A nanobody against a PadR-family regulator

An aspartate projected from a helix at the binding site of the target, a PadR-family DNA-binding transcriptional regulator from Bacillota, placing a negative charge among aromatic and nonpolar neighbours. All structures and outcomes here came from comparing computed models, and none was measured.

Target sequence: MKLKFKSGRHAPSFVLLMLAEEPAYGGLLLEKFEKRVPYNRMDSAATYRVLKELEKCGAIESYWDTPLSGRPKKWYRITAYGWDLLEEFKEDIYQSLRGLEFFLEMYRDIKKERREP

Starting nanobody (VHH): QVQLQESGGGLVQPGGSLRLSCAASGFTFSSYGMSWVRQAPGEGREWVSYINKKGNRIYYADSVKGRFTIARDNVKNTLYLLMDSLKSDDTAVYYCARHGRISGSSSIPGIEPVWGQGTQVTVSS

Modelled complex:
Amino acid sequence: MKLKFKSGRHAPSFVLLMLAEEPAYGGLLLEKFEKRVPYNRMDSAATYRVLKELEKCGAIESYWDTPLSGRPKKWYRITAYGWDLLEEFKEDIYQSLRGLEFFLEMYRDIKKERREP
Amino acid sequence: QVQLQESGGGLVQPGGSLRLSCAASGFTFSSYGMSWVRQAPGEGREWVSYINKKGNRIYYADSVKGRFTIARDNVKNTLYLLMDSLKSDDTAVYYCARHGRISGSSSIPGIEPVWGQGTQVTVSS
């Protein structure tokens, strides 16, 4: 499914990017996506699924943090491999952007050619 | 065909040393980041150490930091783990892992490592 692939393709990139800025737990990530990412399409299920996959491949690691008064939270932080993967994600974002730019240029050119008196 | 073959495991006394090797074939070794991962009986896998493709970014788990050294030889296509000051807690099967890549036509998500067969390390008095 092409549209599903596009919307899901960069989800790991944005999760890893937020964790590269600072460690976070799942709820904090969801809040950051909602407040900071234009046209955010990450929901709770997708975010936790991505966290599981990134941990499984070694790009992030988890730890429990127990505040002085409150429940333990499962925090995540980026690993050394995670930084290398983030660089690869950046290059993938560049390639996707070039494809989208081509679409918009072609659309503009088609509209310009069909302007007639 | 991608292959990773570990060697150098064995039985050693506490405080001893071992050198693990992982011979890589079937892919361009110098283009991939590599890890050592261990699994003790009845436990999950633990990421022990990571080295990037160039060898200039290295990570160690806190449990092994200062005692283990990861290295790679991109000419011989071999990954190494030098283990010093071994403890009984280091007893595990040690796996060589090749991390995935996404550059070029690689699919995202689904960056799964390629795993070796593992080599047994046993630290016992």

Numbering ran sequentially along each chain, without an antibody scheme. The aspartate, target Asp84, initially formed a hydrogen bond with Tyr50 and a salt bridge with Arg57, both in the binder's CDR2. CDR3 covered target Cys57, Tyr81, Leu85, Glu88 and Phe89, while framework Trp47 rested against target Cys57 and Gly58.

1. The Ile111 to Val mutant was set against the starting design, and its predicted binding was inferior. This CDR3 residue had leaned on target Leu85, whereas valine only grazed target Cys57, and binder Arg101 lost its salt bridge to target Glu88. Valine was probably too short for this nonpolar patch, and isoleucine stayed.

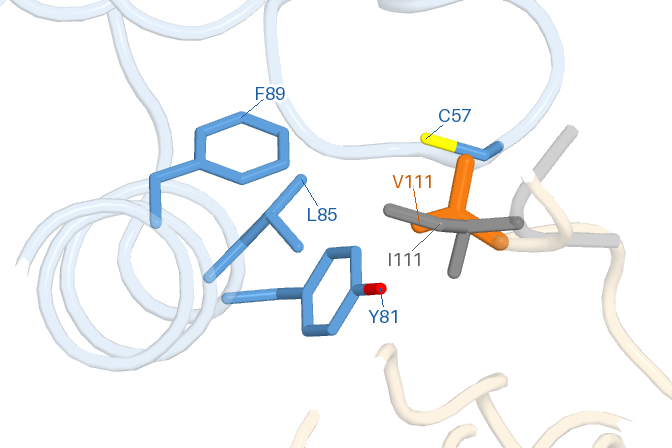
Ile111 to Val, with the old side chain gray, the new one orange, and target Cys57, Tyr81, Leu85 and Phe89 blue. Here and below, any dashes link polar atoms that lie close in one sampled model; a bond that most other predictions lack is treated as absent in the text.

2. All told, the Arg57 to Asn mutant was predicted to bind about as well as the starting design. In CDR2, the salt bridge to target Asp84 became a hydrogen bond, suggesting that a neutral donor could stand in for the positive charge. The swap was not kept.

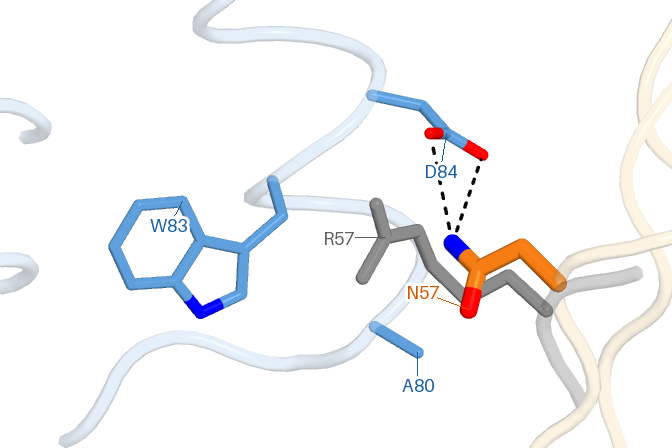
Arg57 to Asn, beside target Ala80, Trp83 and Asp84.

3. Swapping Ser103 to Gly and Ser106 to Asp destabilized the modelled complex. These CDR3 serines had only brushed target Glu88 and Arg9, respectively, and such light contacts did not explain the loss. The mutant could not be placed reliably on the target and was dropped.

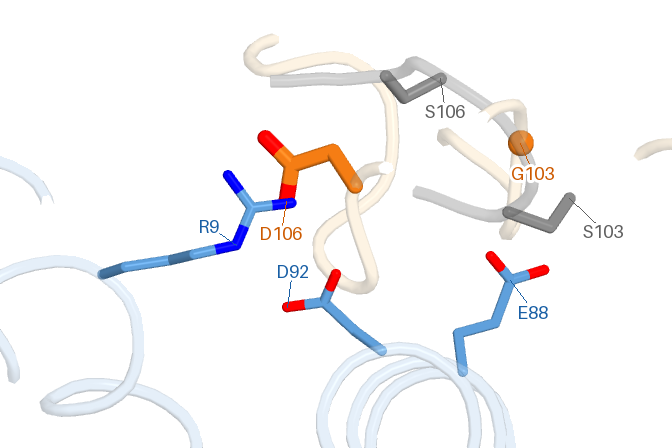
Ser103 to Gly and Ser106 to Asp, laid onto the earlier pose near target Arg9, Glu88 and Asp92.

4. With Tyr50 to Arg and His99 to Leu, predicted binding was far inferior to that of the starting design. Besides bonding to target Asp84, the tyrosine had lain against Ala80 and Tyr81. The CDR3 histidine had touched that same Tyr81 and hydrogen-bonded to the backbone of target Cys57, which a leucine side chain cannot do. No dependable pose emerged, either swap could have been responsible, and both were discarded.

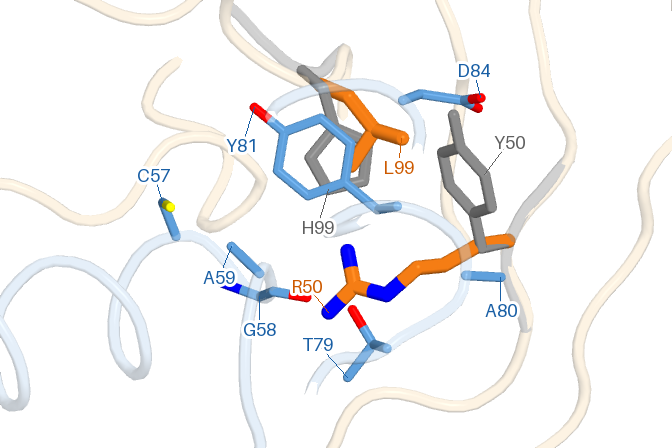
Tyr50 to Arg and His99 to Leu, laid onto the earlier pose near target Cys57, Ala80, Tyr81 and Asp84.

5. The mutant combining Ile108 to Leu and Pro109 to Trp was predicted to bind more strongly. In CDR3, leucine kept the contact with target Phe89 and added Arg9. Proline had had no steady partner, but tryptophan spread across target Ser7, Ala11, Pro12, Arg49 and Val50. Burying more surface plausibly helped, although neither swap was tested alone. This became the best design so far.

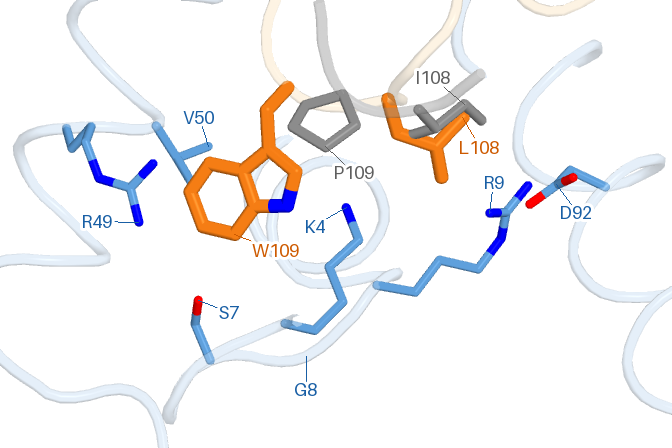
Ile108 to Leu and Pro109 to Trp, with target residues including Ser7, Arg9, Arg49 and Val50.

6. The computed outcome of Tyr50 to Val with Asn52 to Arg was a less stable complex. In CDR2, valine retained only target Ala80, while arginine replaced a faint contact with salt bridges to target Asp84 and Glu87. The binder shifted and made other contacts, but its Arg57 lost the bridge to target Asp84 and its His99 the bond to target Cys57. The new charge pairs apparently could not compensate, and neither swap was kept.

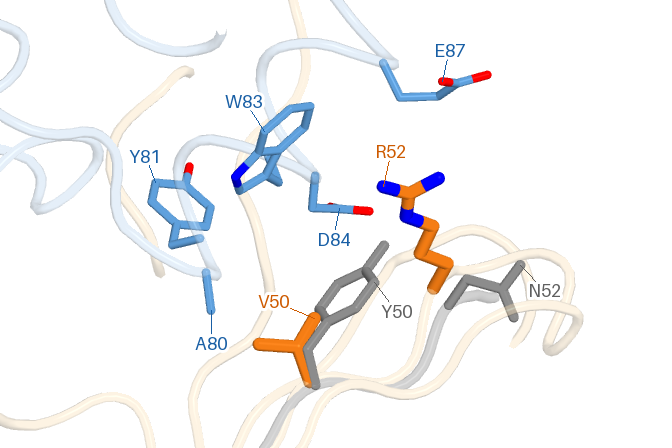
Tyr50 to Val and Asn52 to Arg, with the old binder laid onto the new pose near target Ala80, Tyr81, Asp84 and Glu87.

7. Set against the best design so far, Gly100 to Val with Ile111 to Leu gave far inferior predicted binding. In CDR3, the glycine backbone had hydrogen-bonded to target Tyr81, while the isoleucine had skimmed target Cys57, Tyr81, Leu85 and Phe89. A side chain at position 100 may have crowded the loop, but the pose was uncertain and the effects could not be separated. The mutant was dropped.

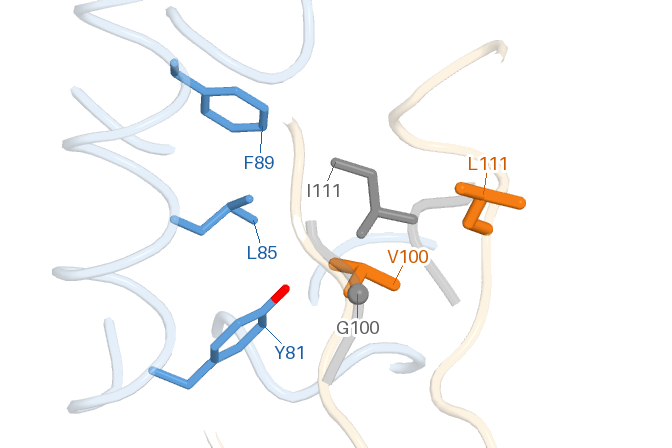
Gly100 to Val and Ile111 to Leu, laid onto the earlier pose near target Tyr81, Leu85 and Phe89.

8. The mutant carrying Gly100 to Leu and Glu112 to Trp was expected to bind far more weakly. Glu112 in CDR3 had formed a salt bridge with target Lys56, despite lying near the like-charged Glu53. That bridge and the glycine's bond to target Tyr81 disappeared, the binder moved, and neither new residue found a steady partner. The pair was discarded, with the loss of glycine again a possible cause.

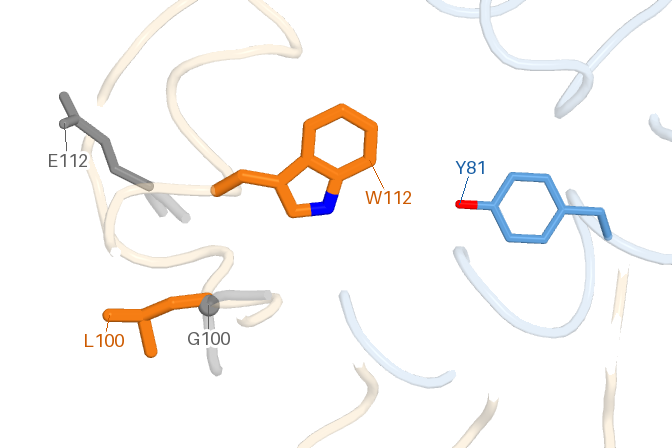
Gly100 to Leu and Glu112 to Trp, with the old binder laid onto the new pose near target Tyr81.

9. Swapping Tyr50 to Pro and Arg57 to Tyr greatly destabilized the modelled complex. Both original CDR2 residues had engaged target Asp84, and the old tyrosine had also covered Ala80 and Tyr81. Proline offers neither an aromatic face nor a hydrogen-bond donor, and may have distorted the backbone too. The mutant had no trustworthy pose and was set aside.

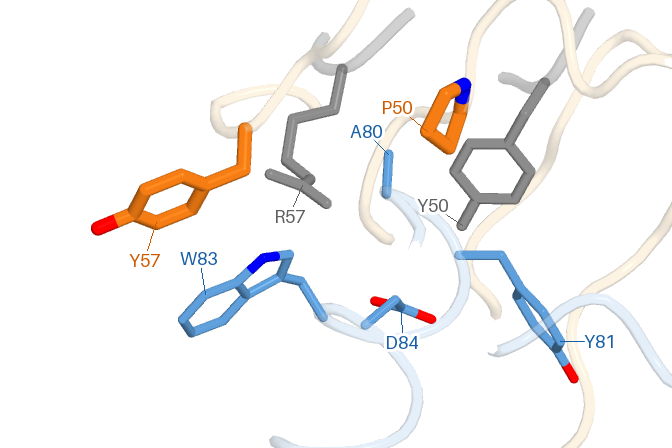
Tyr50 to Pro and Arg57 to Tyr, beside target Ala80, Tyr81, Trp83 and Asp84.

10. The Leu108 to Tyr mutant was compared with the best design so far, and its predicted binding was about the same. Leucine had pressed against target Arg9 and Phe89, whereas tyrosine merely grazed Arg9. The thinner contact did not explain the even result, though it suggested some tolerance at this CDR3 position. Leucine stayed.

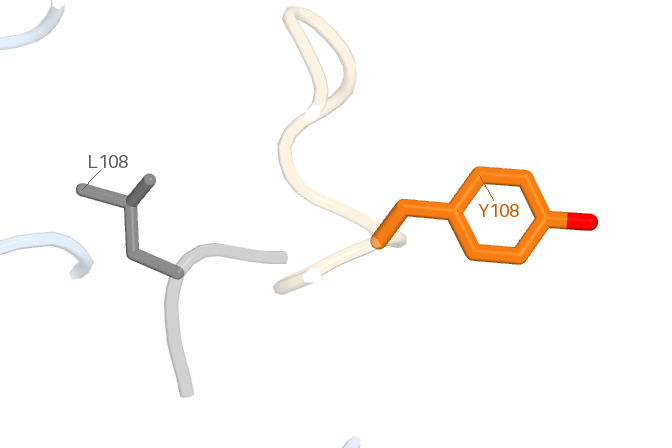
Leu108 to Tyr, with the old binder laid onto the new pose and no target residue close enough to draw.

11. Overall, the Gly33 to His mutant was predicted to bind more strongly. This CDR1 position had made no lasting contact, but histidine settled against target Tyr81 and Asp84 and hydrogen-bonded to Glu88. A compact polar ring seemed to suit that aromatic and acidic surface. Binder Asn52 also gained a bond to target Asp84, although Gly100 lost its bond to target Tyr81 and Arg101 its bridge to target Glu88. The swap was carried forward.

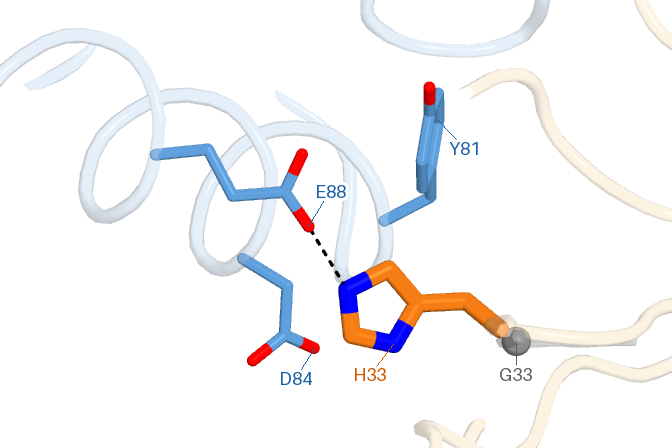
Gly33 to His, beside target Tyr81, Asp84 and Glu88.

12. The computed outcome of Tyr50 to Asp with Ser105 to Asn was a much less stable complex. The CDR3 serine had had no steady partner, so suspicion fell on the CDR2 swap, which removed the ring from target Ala80 and Tyr81 and would have put a negative charge beside Asp84. No reliable pose was available to support this reading, and both swaps were dropped.

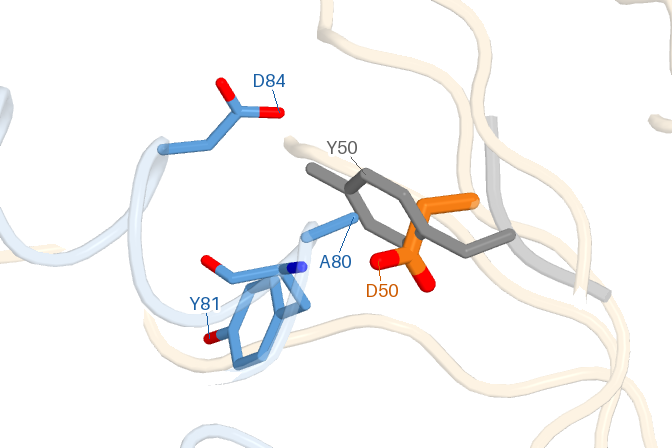
Tyr50 to Asp, beside target Ala80, Tyr81 and Asp84.

13. With Gly55 to Ser and Ile111 to Leu, predicted binding was superior to that of the best design so far. Position 55 in CDR2 made no steady contact before or after. At 111, isoleucine had rested on target Cys57, whereas leucine lay against Leu85 and Phe89, and the backbone of binder Gly104 gained a bond to target Arg9. Leucine's branching may have fitted better, though the serine could have contributed. Both were kept, and the result made Gly100 to Val the likelier culprit in mutant 7.

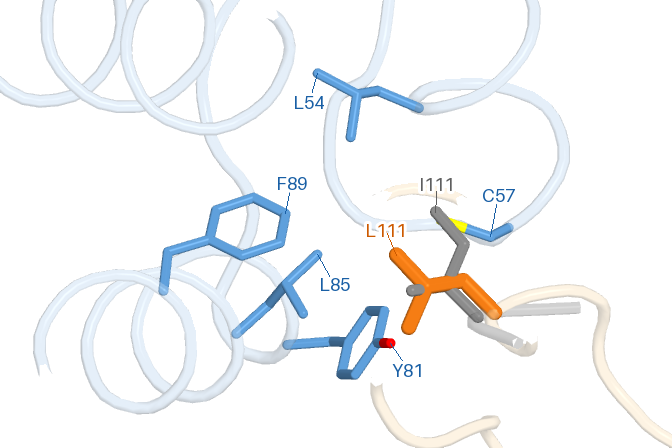
Ile111 to Leu, among target Leu54, Cys57, Tyr81, Leu85 and Phe89.

14. On balance, the mutant with Ile102 to Val and Gly104 to Gln was expected to bind much as before. In CDR3, valine preserved the contacts with target Glu88, Phe89 and Asp92 and added a backbone bond to Glu88. Glutamine lost the backbone bond to target Arg9 and only brushed it and Gln95. Gain and loss may have cancelled, and neither swap was adopted.

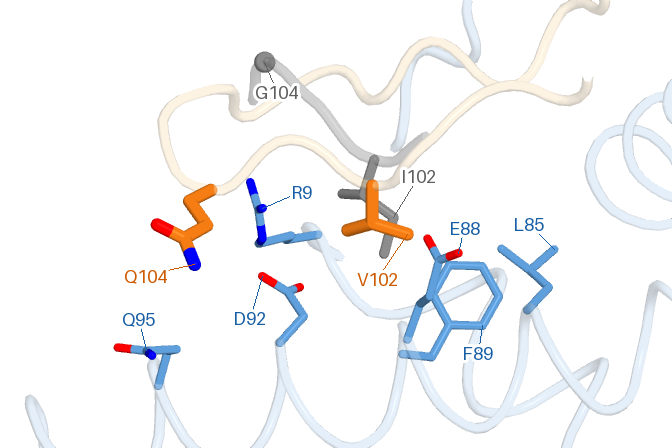
Ile102 to Val and Gly104 to Gln, near target Arg9, Glu88, Phe89, Asp92 and Gln95.

15. Swapping His33 to Trp and Leu108 to His greatly destabilized the modelled complex. In CDR1, tryptophan touched target Asp84 and Glu88 but lost Tyr81 and the hydrogen bond. In CDR3, leucine had by now lain against target Pro12, Glu53 and Leu54, whereas histidine scarcely reached Glu53. The binder shifted, and its Asn52 let go of target Asp84. Bulk at 33 or lost nonpolar contact at 108 could have been responsible, and the pair was discarded.

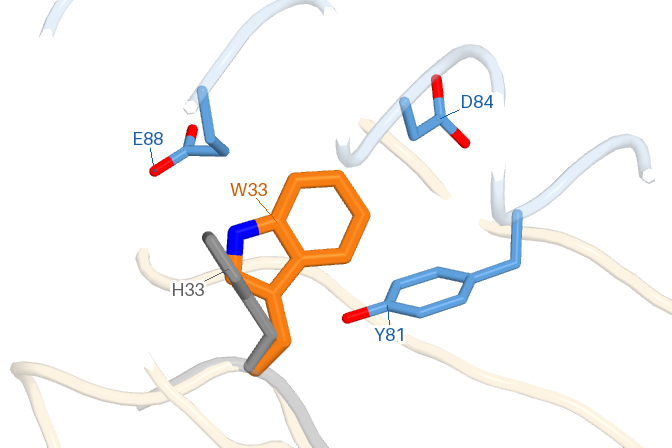
His33 to Trp, with the old binder laid onto the new pose near target Tyr81, Asp84 and Glu88.

16. Set against the best design so far, Arg57 to His with Arg101 to Lys gave practically indistinguishable predicted binding. Histidine kept target Ala80, lost Trp83 and traded the Asp84 salt bridge for a hydrogen bond, as asparagine had in mutant 2. Binder Asn52 also lost its hold on that aspartate. In CDR3, Arg101 had only grazed target Glu88, so lysine's lack of contact probably cost little. Neither swap was kept.

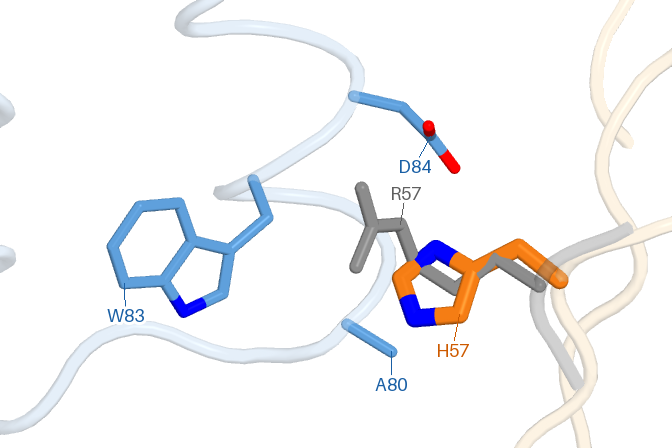
Arg57 to His, beside target Ala80, Trp83 and Asp84.

The best design overall was mutant 13, carrying Gly33 to His, Gly55 to Ser, Ile108 to Leu, Pro109 to Trp and Ile111 to Leu. It was predicted to bind far better than the starting design, with a confidently modelled interface.

Final sequence: QVQLQESGGGLVQPGGSLRLSCAASGFTFSSYHMSWVRQAPGEGREWVSYINKKSNRIYYADSVKGRFTIARDNVKNTLYLLMDSLKSDDTAVYYCARHGRISGSSSLWGLEPVWGQGTQVTVSS

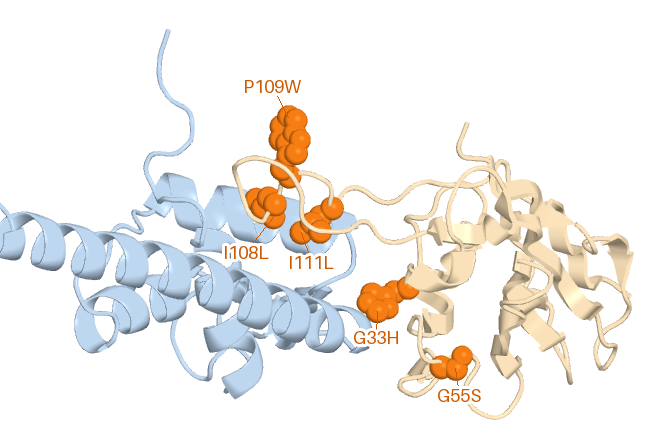
The whole final complex, with the target pale blue, the binder pale orange and the side chains that differ from the start as orange spheres.

Around target Tyr81, Asp84 and Glu88, the predictions favored binder rings able to both pack and hydrogen-bond: histidine at 33 and tyrosine at 50. Binder position 57 seemed to need only a donor for Asp84, charged or neutral. Binder Trp47, His99 and Pro113 held the area around target Cys57, though none was tested alone.

At target Leu85 and Phe89, the models favored aliphatic CDR3 side chains, with leucine at 111 and isoleucine or valine at 102, while binder residues 104, 105 and 107 hydrogen-bonded to target Arg9. Binder Leu108 and Trp109 were favored as a pair, although tyrosine was tolerated at 108 and the tryptophan was not among the final steady contacts.

The predictions disfavored shortening binder residue 111 to valine. They also went against every mutant that replaced Tyr50 or Gly100 and the one that enlarged His33 to tryptophan, although each of those carried a second swap that may have shared the blame.